Student: How does a small helical binder grip a surface where greasy patches lie among charged and polar groups? The target is a HEPN domain-containing protein from Gammaproteobacteria.

Target sequence: MAIKIPFTNREMKNAWDQNLRAVLQVKEQDRTNAHRLLLFYAVECGLKALIMKVKRQSRTDGLDSDILTHDINKLLKELHAQGDLVLRRTQMVPIKKNNRKSKDTRTVEPKDFNQMWRYGGQSTGGLSDKEIEAKLLKIVEWIKFELKKT

Starting binder sequence: GLSEEEKIRDMQEAKQAIVDLHDKLNKLADELDLDDEEREEVMDLFWDNVEPLLADFADTHDLEEFRKELEKLETAVLAMIASFVEARKAS

Folding the sequences together gives this model.
């Protein structure tokens, strides 16, 4: 993983803020899958920070192991987020050893979008990379709203 | 010592440098028609070494040292890509 998973709630919020700033300072049309990877991590960190706030935990070692995953939909479910924030699967086309793209698509579940982008993959069906980015940004706005609640 | 604003700016610059290198490597992989296995090796080398560099930077806030180390990593990754291209010529 390119980005260290924070240990404390403060570290989780810092990772959320730093990764999100790195994405938002770039114009939407100039963003690449590298920015989308950072956006994925920002969303993950933000959702984990919210879970820690709700459960009144100051450290990640007090959380259920199922919650300490990259599965954004599972994190959203734990927080009772609206169903329209739930991410949908997409497809990608792998490149075979003979330097030709496979004719077979493979399904990429939302929990694996970070791995897709980490290894230079791109969405080729269902949702485009830009559409996935837009959905992640909707989750970002929801996280911002929820974090502001006192 | 660095102000909190300077630390934030320098962290953003470090993350931007990582993004720029990742984009460069993806573009090069596409131009050289690297297959999935070759891309996996390239990206494993890149990401596995970026994590400790970023962790060190978060502790030291030494942007110049981070840039120097990132350049060394770039050189190593480009050498790996070159080896894949050379192996292709031999086959």
């Amino acid at each position: 993983m390119a980005i260290k998973i924070p240990f404390t709630n403060r570290e989780m919020k810092n990772a959320w803020d730093q990764n999100l700033r790195a994405v938002l300072q770039v114009k939407e049309q100039d963003r690449t899958n590298a920015h989308r990877l950072l956006l994925f991590y920002a969303v993950e960190c933000g959702l984990k920070a919210l879970i820690m706030k709700v459960k009144r935990q100051s450290r990640t070692d007090g959380l259920d192991s199922d919650i300490l995953t990259h599965d954004i939909n599972k994190l959203l479910k734990e927080l009772h987020a609206q169903g329209d924030l739930v991410l949908r699967r997409t497809q990608m086309v792998p490149i075979k050893k003979n330097n030709r793209k496979s004719k077979d698509t493979r399904t990429v579940e939302p929990k694996d979008f970070n791995q897709m982008w980490r290894y230079g993959g791109q969405s080729t069906g269902g949702l485009s990379d830009k559409e996935i980015e837009a959905k992640l940004l909707k989750i970002v706005e929801w996280i911002k709203f929820e974090l502001k609640k006192t | 010592g660095l102000s909190e604003e300077e630390k934030i700016r320098d962290m953003q610059e470090a993350k931007q440098a990582i993004v720029d290198l990742h984009d460069k490597l993806n573009k090069l992989a596409d131009e050289l028609d690297l297959d999935d296995e070759e891309r996996e090796e390239v990206m494993d080398l890149f990401w596995d070494n970026v994590e400790p560099l970023l962790a060190d930077f978060a502790d030291t806030h030494d942007l110049e040292e981070f840039r120097k180390e990132l350049e060394k990593l770039e050189t190593a990754v480009l050498a790996m890509i070159a080896s894949f291209v050379e192996a292709r010529k031999a086959s």

Tutor: It has to cover the greasy patches while finding partners for the polar groups it buries. Here two binder helices lie against the target. All structures and binding outcomes are computed, not measured. Mutations are always in the binder, and each design is compared with the reference, the best so far.

Student: Would arginine in place of Asn26, phenylalanine in place of Asp36 and aspartate in place of Glu38 be a gain or a loss?

Tutor: A large predicted loss, with no reliable bound arrangement. Asp36 lies against the target's Pro94 and Ile95 and hydrogen-bonds to the Ile95 backbone, while the other two only graze the target. Phenylalanine may fit that loop poorly, but the three effects can't be separated.

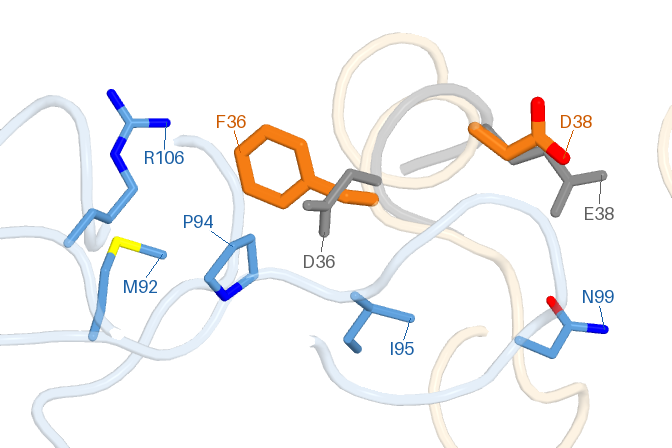
Phenylalanine in place of Asp36 and aspartate in place of Glu38, laid onto the earlier pose near the target's Pro94, Ile95 and Asn99, with old side chains gray, new ones orange and target residues blue. Only one of the repeated predictions is pictured each time, with dashes for its possible hydrogen bonds; the discussion ignores those that don't recur across predictions.

Student: Is lysine in place of Leu34 expected to enhance or reduce affinity?

Tutor: Expected to reduce it sharply, leaving no dependable pose. This loop leucine only brushes the target's Ile95 and Asn99, so its contacts don't explain the result.

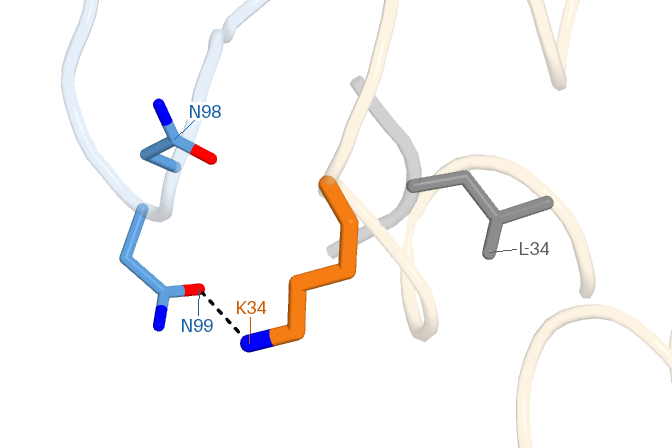
Lysine in place of Leu34, near the target's Asn98 and Asn99.

Student: If I introduce asparagine in place of His22, does binding go down?

Tutor: No, predicted binding rises greatly, and this becomes the reference. On the first helix, asparagine keeps histidine's contact with the target's Ala34 but gives up its hydrogen bond to the Arg118 backbone. The binder's Trp47 also loses its bond to that backbone, while Asp44 gains a salt bridge to Arg118. The smaller side chain may let the helices settle better around that arginine.

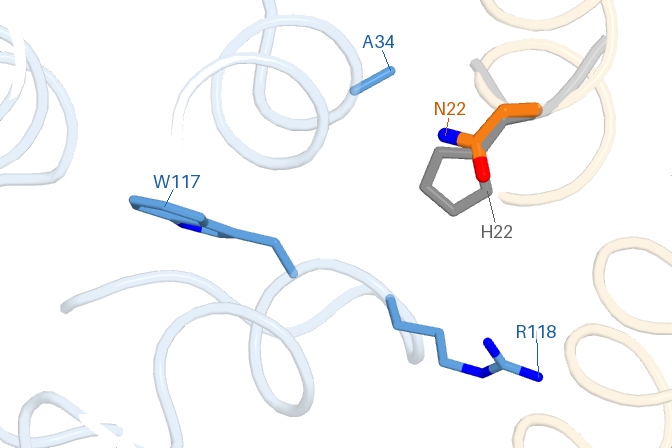
Asparagine in place of His22, with the target's Ala34, Trp117 and Arg118.

Student: How would you classify binding with glutamate in place of Gln12, glutamate in place of Leu34 and valine in place of Glu40?

Tutor: Decreased, in the model. Position 12 loses its hydrogen bonds to the backbone of the target's Gln18 and Ala22, as suits a glutamate with no amide to donate, though it gains one to Gln25. Glu34 meets the target's Asn98, Val40 still touches Tyr119, and the binder's Asp36 shifts toward Lys96. No single cause stands out.

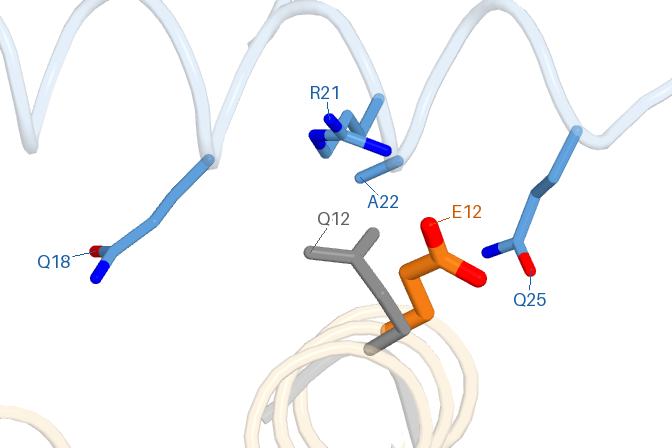
Glutamate in place of Gln12, with the target's Gln18, Arg21, Ala22 and Gln25.

Student: Does tyrosine in place of Glu51 weaken the binder's hold?

Tutor: Yes, the predicted hold is far weaker, and the pose becomes uncertain. Glu51, on the second helix, only skims the target's Ile3 and Lys4. The ring may be too bulky or the charge may matter, but these contacts don't settle it.

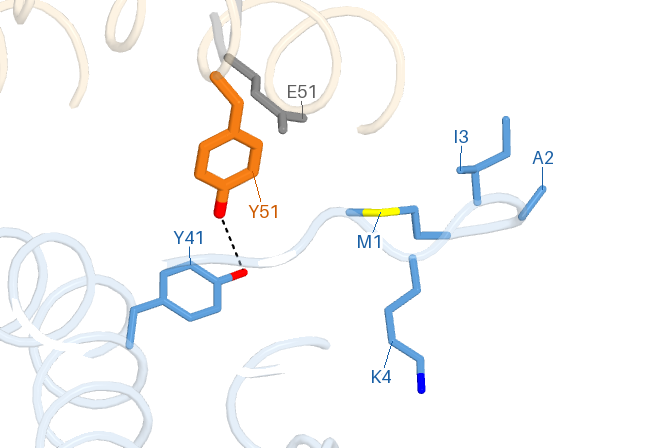
Tyrosine in place of Glu51, near the target's Ile3, Lys4 and Tyr41.

Student: Is the design with lysine in place of Glu40 and methionine in place of Ala55 a stronger binder than the reference?

Tutor: Yes, predicted stronger, and both carry forward. Lysine rests on the target's Tyr119 as glutamate does, and its long, positively tipped chain may suit an aromatic ring. Met55 loses alanine's contact with the target's Lys4 and finds no lasting replacement, while the binder's Gln12 gains a hydrogen bond to Gln25. The credit belongs to the pair.

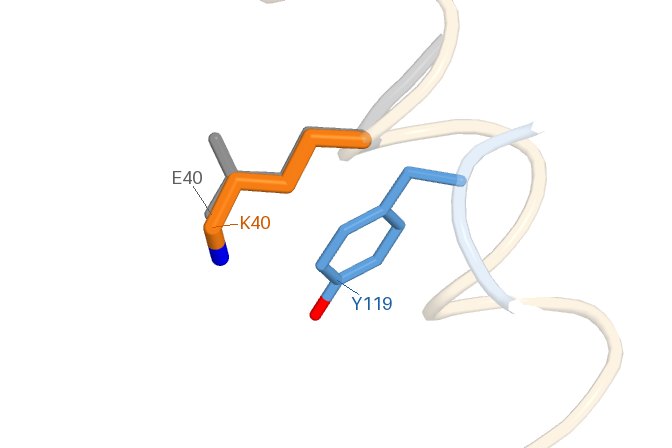
Lysine in place of Glu40, beside the target's Tyr119.

Student: Would isoleucine in place of Asp23, arginine in place of Lys40 and serine in place of Asp48 be a gain or a loss?

Tutor: A heavy predicted loss, with no convincing complex. Isoleucine cannot make Asp23's hydrogen bond to the target's Thr32, and serine cannot make Asp48's salt bridge to Arg118. Either could matter more than exchanging one positive residue for another at Tyr119.

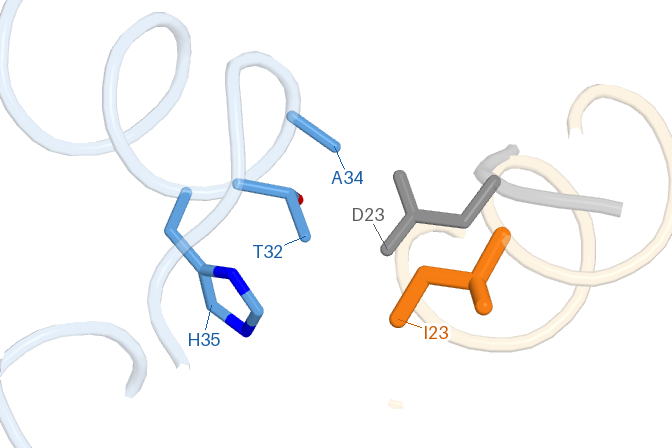
Isoleucine in place of Asp23, near the target's Thr32, Ala34 and His35.

Student: Should tyrosine in place of Asp33, isoleucine in place of Asp36 and tyrosine in place of Glu38 enhance or reduce affinity?

Tutor: They are expected to reduce it. Tyr33 trades a salt bridge with the target's Arg100 for contact with Asn99. Ile36 still touches the target's Ile95 but loses the hydrogen bonds to it, and Tyr38 finds no regular partner. Removing three acids beside a loop rich in lysine and arginine plausibly costs attraction.

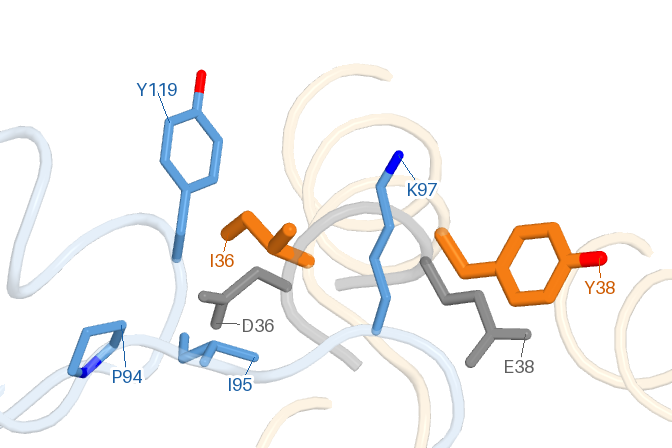
Isoleucine in place of Asp36 and tyrosine in place of Glu38, near the target's Pro94, Ile95 and Lys97.

Student: With phenylalanine in place of Val19 and valine in place of Lys40, does binding go down?

Tutor: Yes, predicted binding drops steeply, and no clear pose remains. Val19 nestles against the target's Ala34, His35 and Leu38, where a ring probably lacks room. Valine at 40 maintains contact with Tyr119 in an earlier design, so I suspect the phenylalanine, without proof.

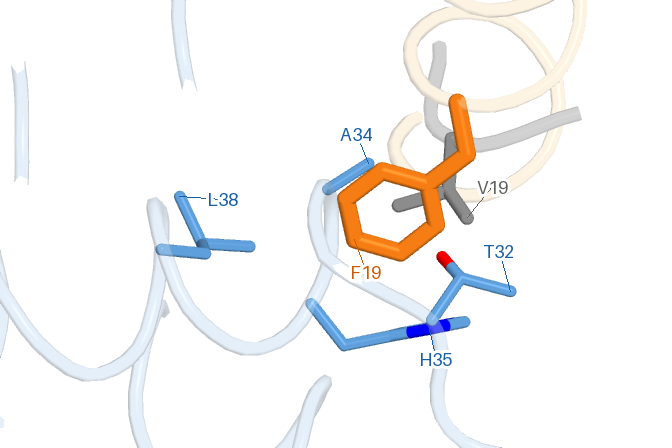
Phenylalanine in place of Val19, with the target's Ala34, His35 and Leu38.

Student: How would you classify leucine in place of both Lys40 and Asp44?

Tutor: Predicted binding is greatly decreased, without a trustworthy pose. Both original residues touch the target's Tyr119, but Asp44 also hydrogen-bonds to it and pairs with Arg118. Leucine can do neither, which probably leaves those polar groups poorly satisfied.

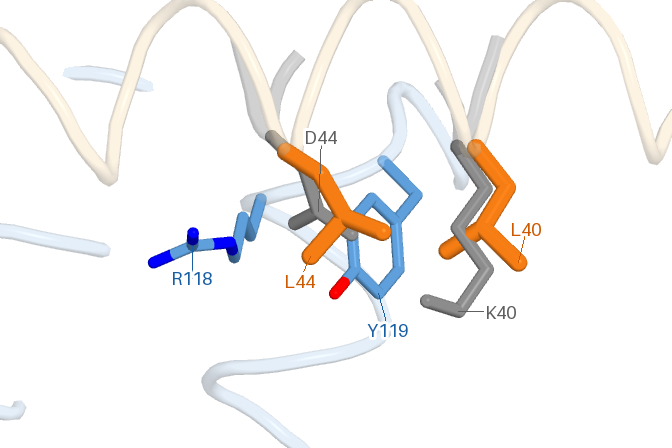
Leucine in place of Lys40 and Asp44, laid onto the earlier pose beside the target's Arg118 and Tyr119.

Student: Do tyrosine in place of Arg39 and glutamate in place of Asp44 loosen the hold?

Tutor: Yes, the modelled hold is much reduced, again with no settled complex. Glutamate keeps the charge but reaches farther, possibly overshooting the target's Arg118 and Tyr119. Arg39 lies on the target's Ile95, however, so its replacement could also be responsible.

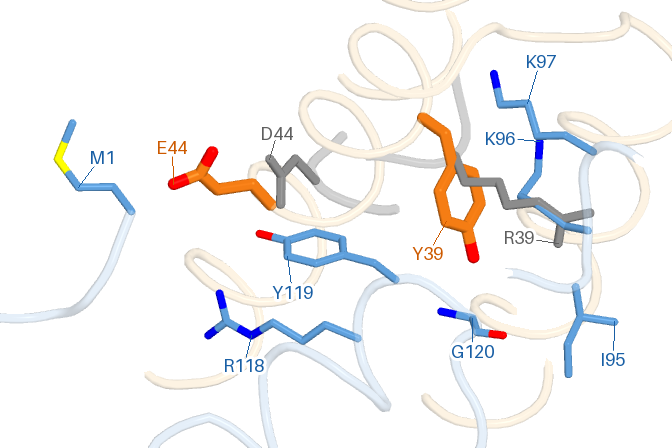
Tyrosine in place of Arg39 and glutamate in place of Asp44, with the target's Ile95, Arg118 and Tyr119.

Student: Is the design with asparagine in place of Lys15, glutamine in place of Asn26 and glutamate in place of Asp48 stronger than the reference?

Tutor: Yes, predicted stronger, and all three enter the reference. Asn15 keeps the hydrogen bond to the target's Asn19 and touches Leu38 instead of Gln18 and Ala22. The longer Gln26 reaches the target's Arg118 backbone, and Glu48 preserves the salt bridge to that arginine. The pose shifts: the binder's Glu4 pairs with the target's Arg21, though it also nears the like-charged Asp17, and the hydrogen bonds to Gln25 and Thr32 disappear. The gain may come from this overall reseating.

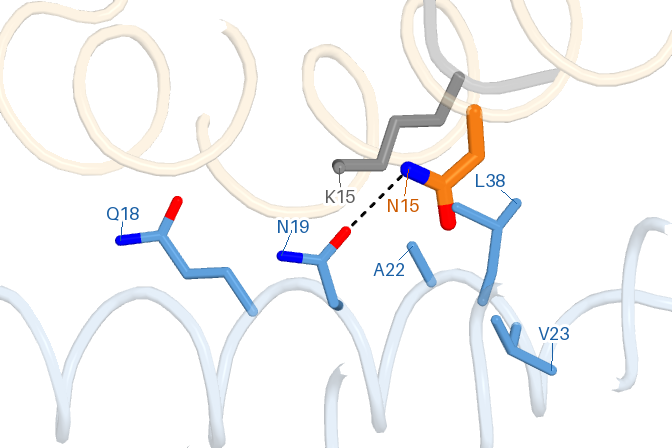
Asparagine in place of Lys15, with the target's Gln18, Asn19, Ala22 and Leu38.

Student: Would methionine in place of Gln12, asparagine in place of Lys40 and serine in place of Leu45 be a gain or a loss?

Tutor: Neither, by prediction, so the reference stays. Met12 sits more closely on the target's Ala22 and Gln25, Asn40 still meets Tyr119, and position 45 stays clear of the target. Even a new hydrogen bond from the binder's Glu48 to the target's His70 brings no net benefit.

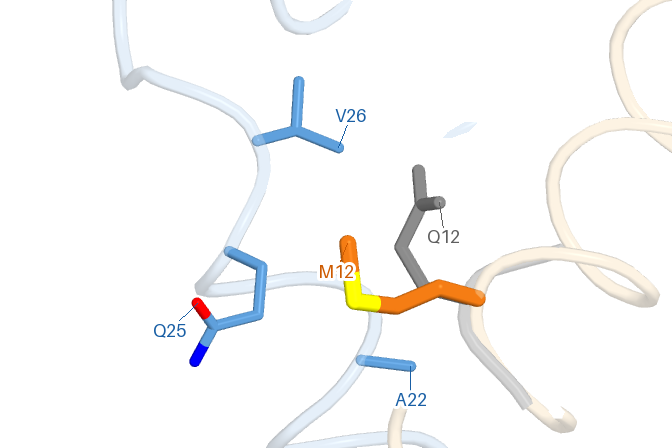
Methionine in place of Gln12, with the target's Ala22, Gln25 and Val26.

Student: Is lysine in place of Met43 expected to enhance or reduce affinity?

Tutor: Expected to reduce it. Like methionine, lysine lies on the target's Arg118 and Tyr119, and it adds a hydrogen bond to the Arg118 backbone. But the binder's Gln26 loses its own bond there, Asn22 leaves the target's Ala34, and Trp47 leaves Leu38. A positive charge beside the arginine seems to unsettle the surrounding fit.

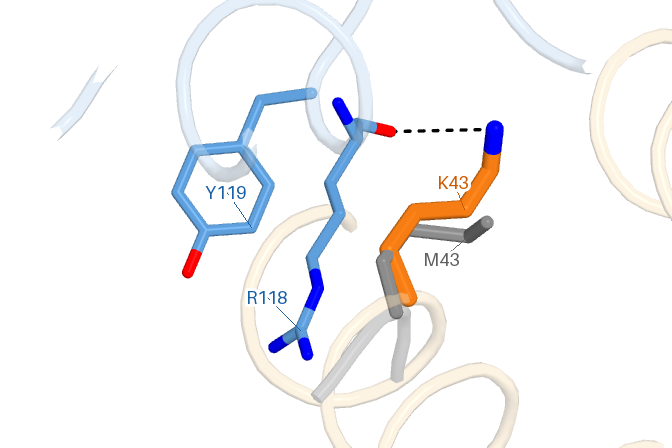
Lysine in place of Met43, against the target's Arg118 and Tyr119.

Student: If I introduce tryptophan in place of Asp33, does binding go down?

Tutor: No, predicted binding holds about steady, and the reference is kept. Asp33 has no persistent partner in this pose. Tryptophan reaches the target's Lys97, but that peripheral contact apparently adds little.

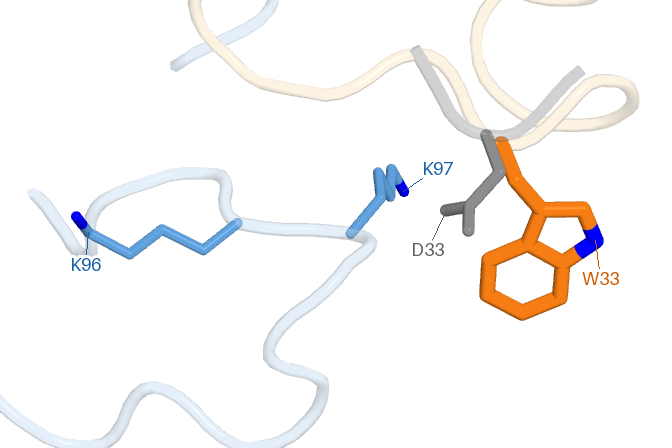
Tryptophan in place of Asp33, near the target's Lys96 and Lys97.

Student: How would you classify glutamine in place of Trp47?

Tutor: Predicted binding is sharply decreased, with no reliable placement. Trp47 spans the target's Leu37, Leu38 and Arg118. A broad ring can cover leucines and lie along an arginine, which the smaller, polar glutamine presumably cannot match.

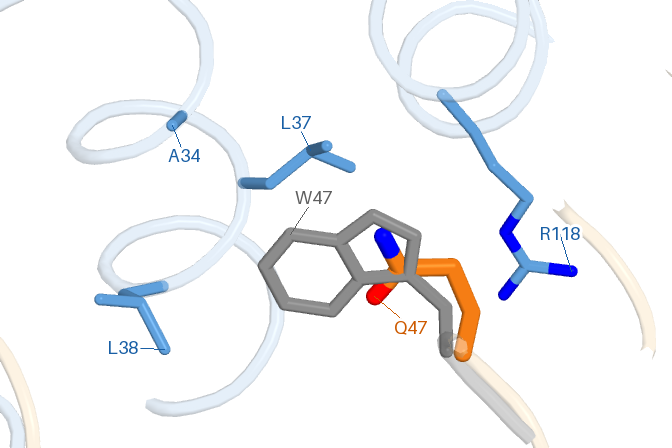
Glutamine in place of Trp47, laid onto the earlier pose by the target's Leu37, Leu38 and Arg118.

Student: Do alanine in place of Asp33, glutamate in place of Asp35 and arginine in place of Lys40 weaken the hold?

Tutor: No, the predicted hold is essentially unaffected, and none is kept. Neither loop position engages the target before or after, and arginine rests on the target's Tyr119 as lysine does. That hints that the earlier loss involving arginine at 40 comes from positions 23 or 48, although the reference differs.

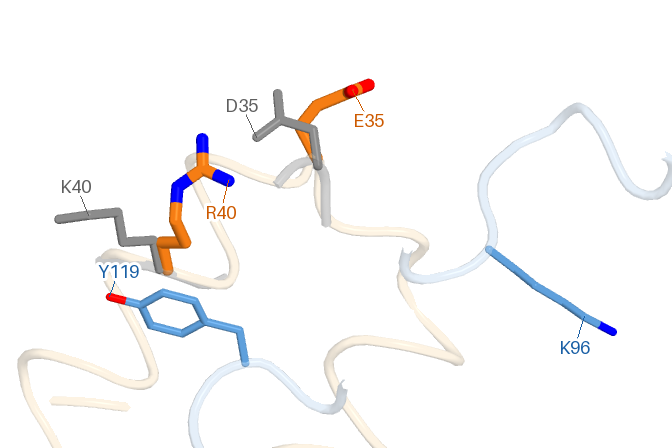
Arginine in place of Lys40 and glutamate in place of Asp35, with the target's Lys96 and Tyr119.

Student: Is the design with alanine in place of Gln12 and asparagine in place of Gln26 stronger than the reference?

Tutor: No, predicted about equivalent. Ala12 touches the target's Ala22, while the shorter Asn26 loses the hydrogen bond to the Arg118 backbone. That bond looks dispensable, unless the alanine compensates.

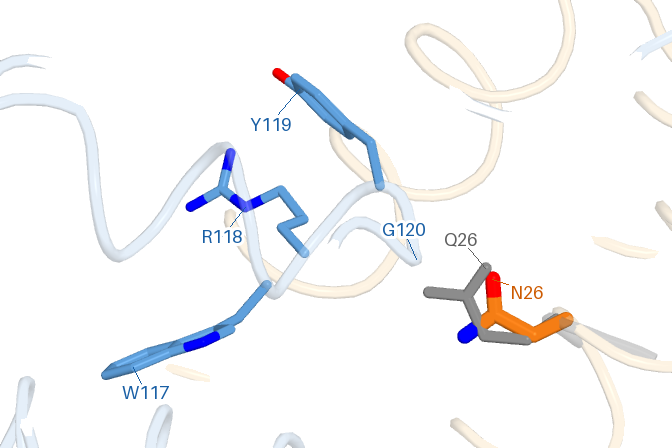
Asparagine in place of Gln26, near the target's Arg118, Tyr119 and Gly120.

Student: Which design comes out best?

Tutor: The current reference, carrying Asn15, Asn22, Gln26, Lys40, Glu48 and Met55. It is predicted to bind far better than the start, with a confidently modelled interface.

Final binder sequence: GLSEEEKIRDMQEANQAIVDLNDKLQKLADELDLDDEERKEVMDLFWENVEPLLMDFADTHDLEEFRKELEKLETAVLAMIASFVEARKAS

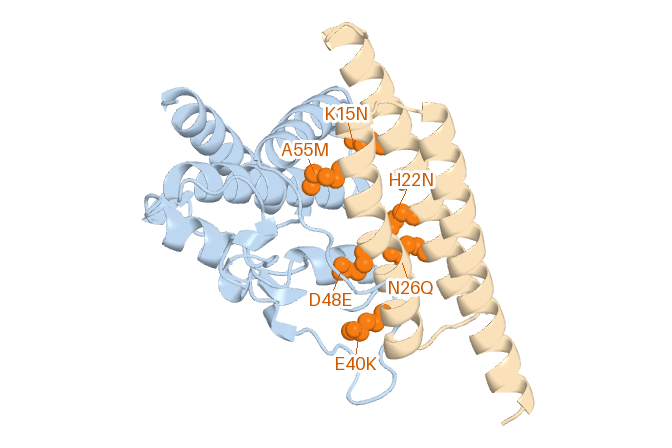
The final complex, with the target pale blue, the binder pale orange and side chains that differ from the start as orange spheres.

Student: So what does this target want from a binder?

Tutor: The predictions favor surrounding the target's Arg118 and Tyr119 with both acidic and nonpolar side chains. On the binder, that means aspartate at 44, acids at 48 and 51, which also pair with Arg118 in the final pose, uncharged methionine at 43, and tryptophan at 47 extending over the target's Leu37 and Leu38.

Along the first helix they favor compact residues: valine at 19 and asparagine at 22 against the target's Ala34, and asparagine at 15 bonding to Asn19. In the final pose, the binder's Met55 also covers the target's Phe7 and Met12. Binder positions 12, 33 and 40 accept varied side chains in that pose.

The single mutations argue against lysine at 34 or 43, tyrosine at 51 and glutamine at 47. Less certainly, because those mutations come in groups, the predictions disfavor a ring at 19, replacing Asp36 or Asp44, and removing the acid at 48.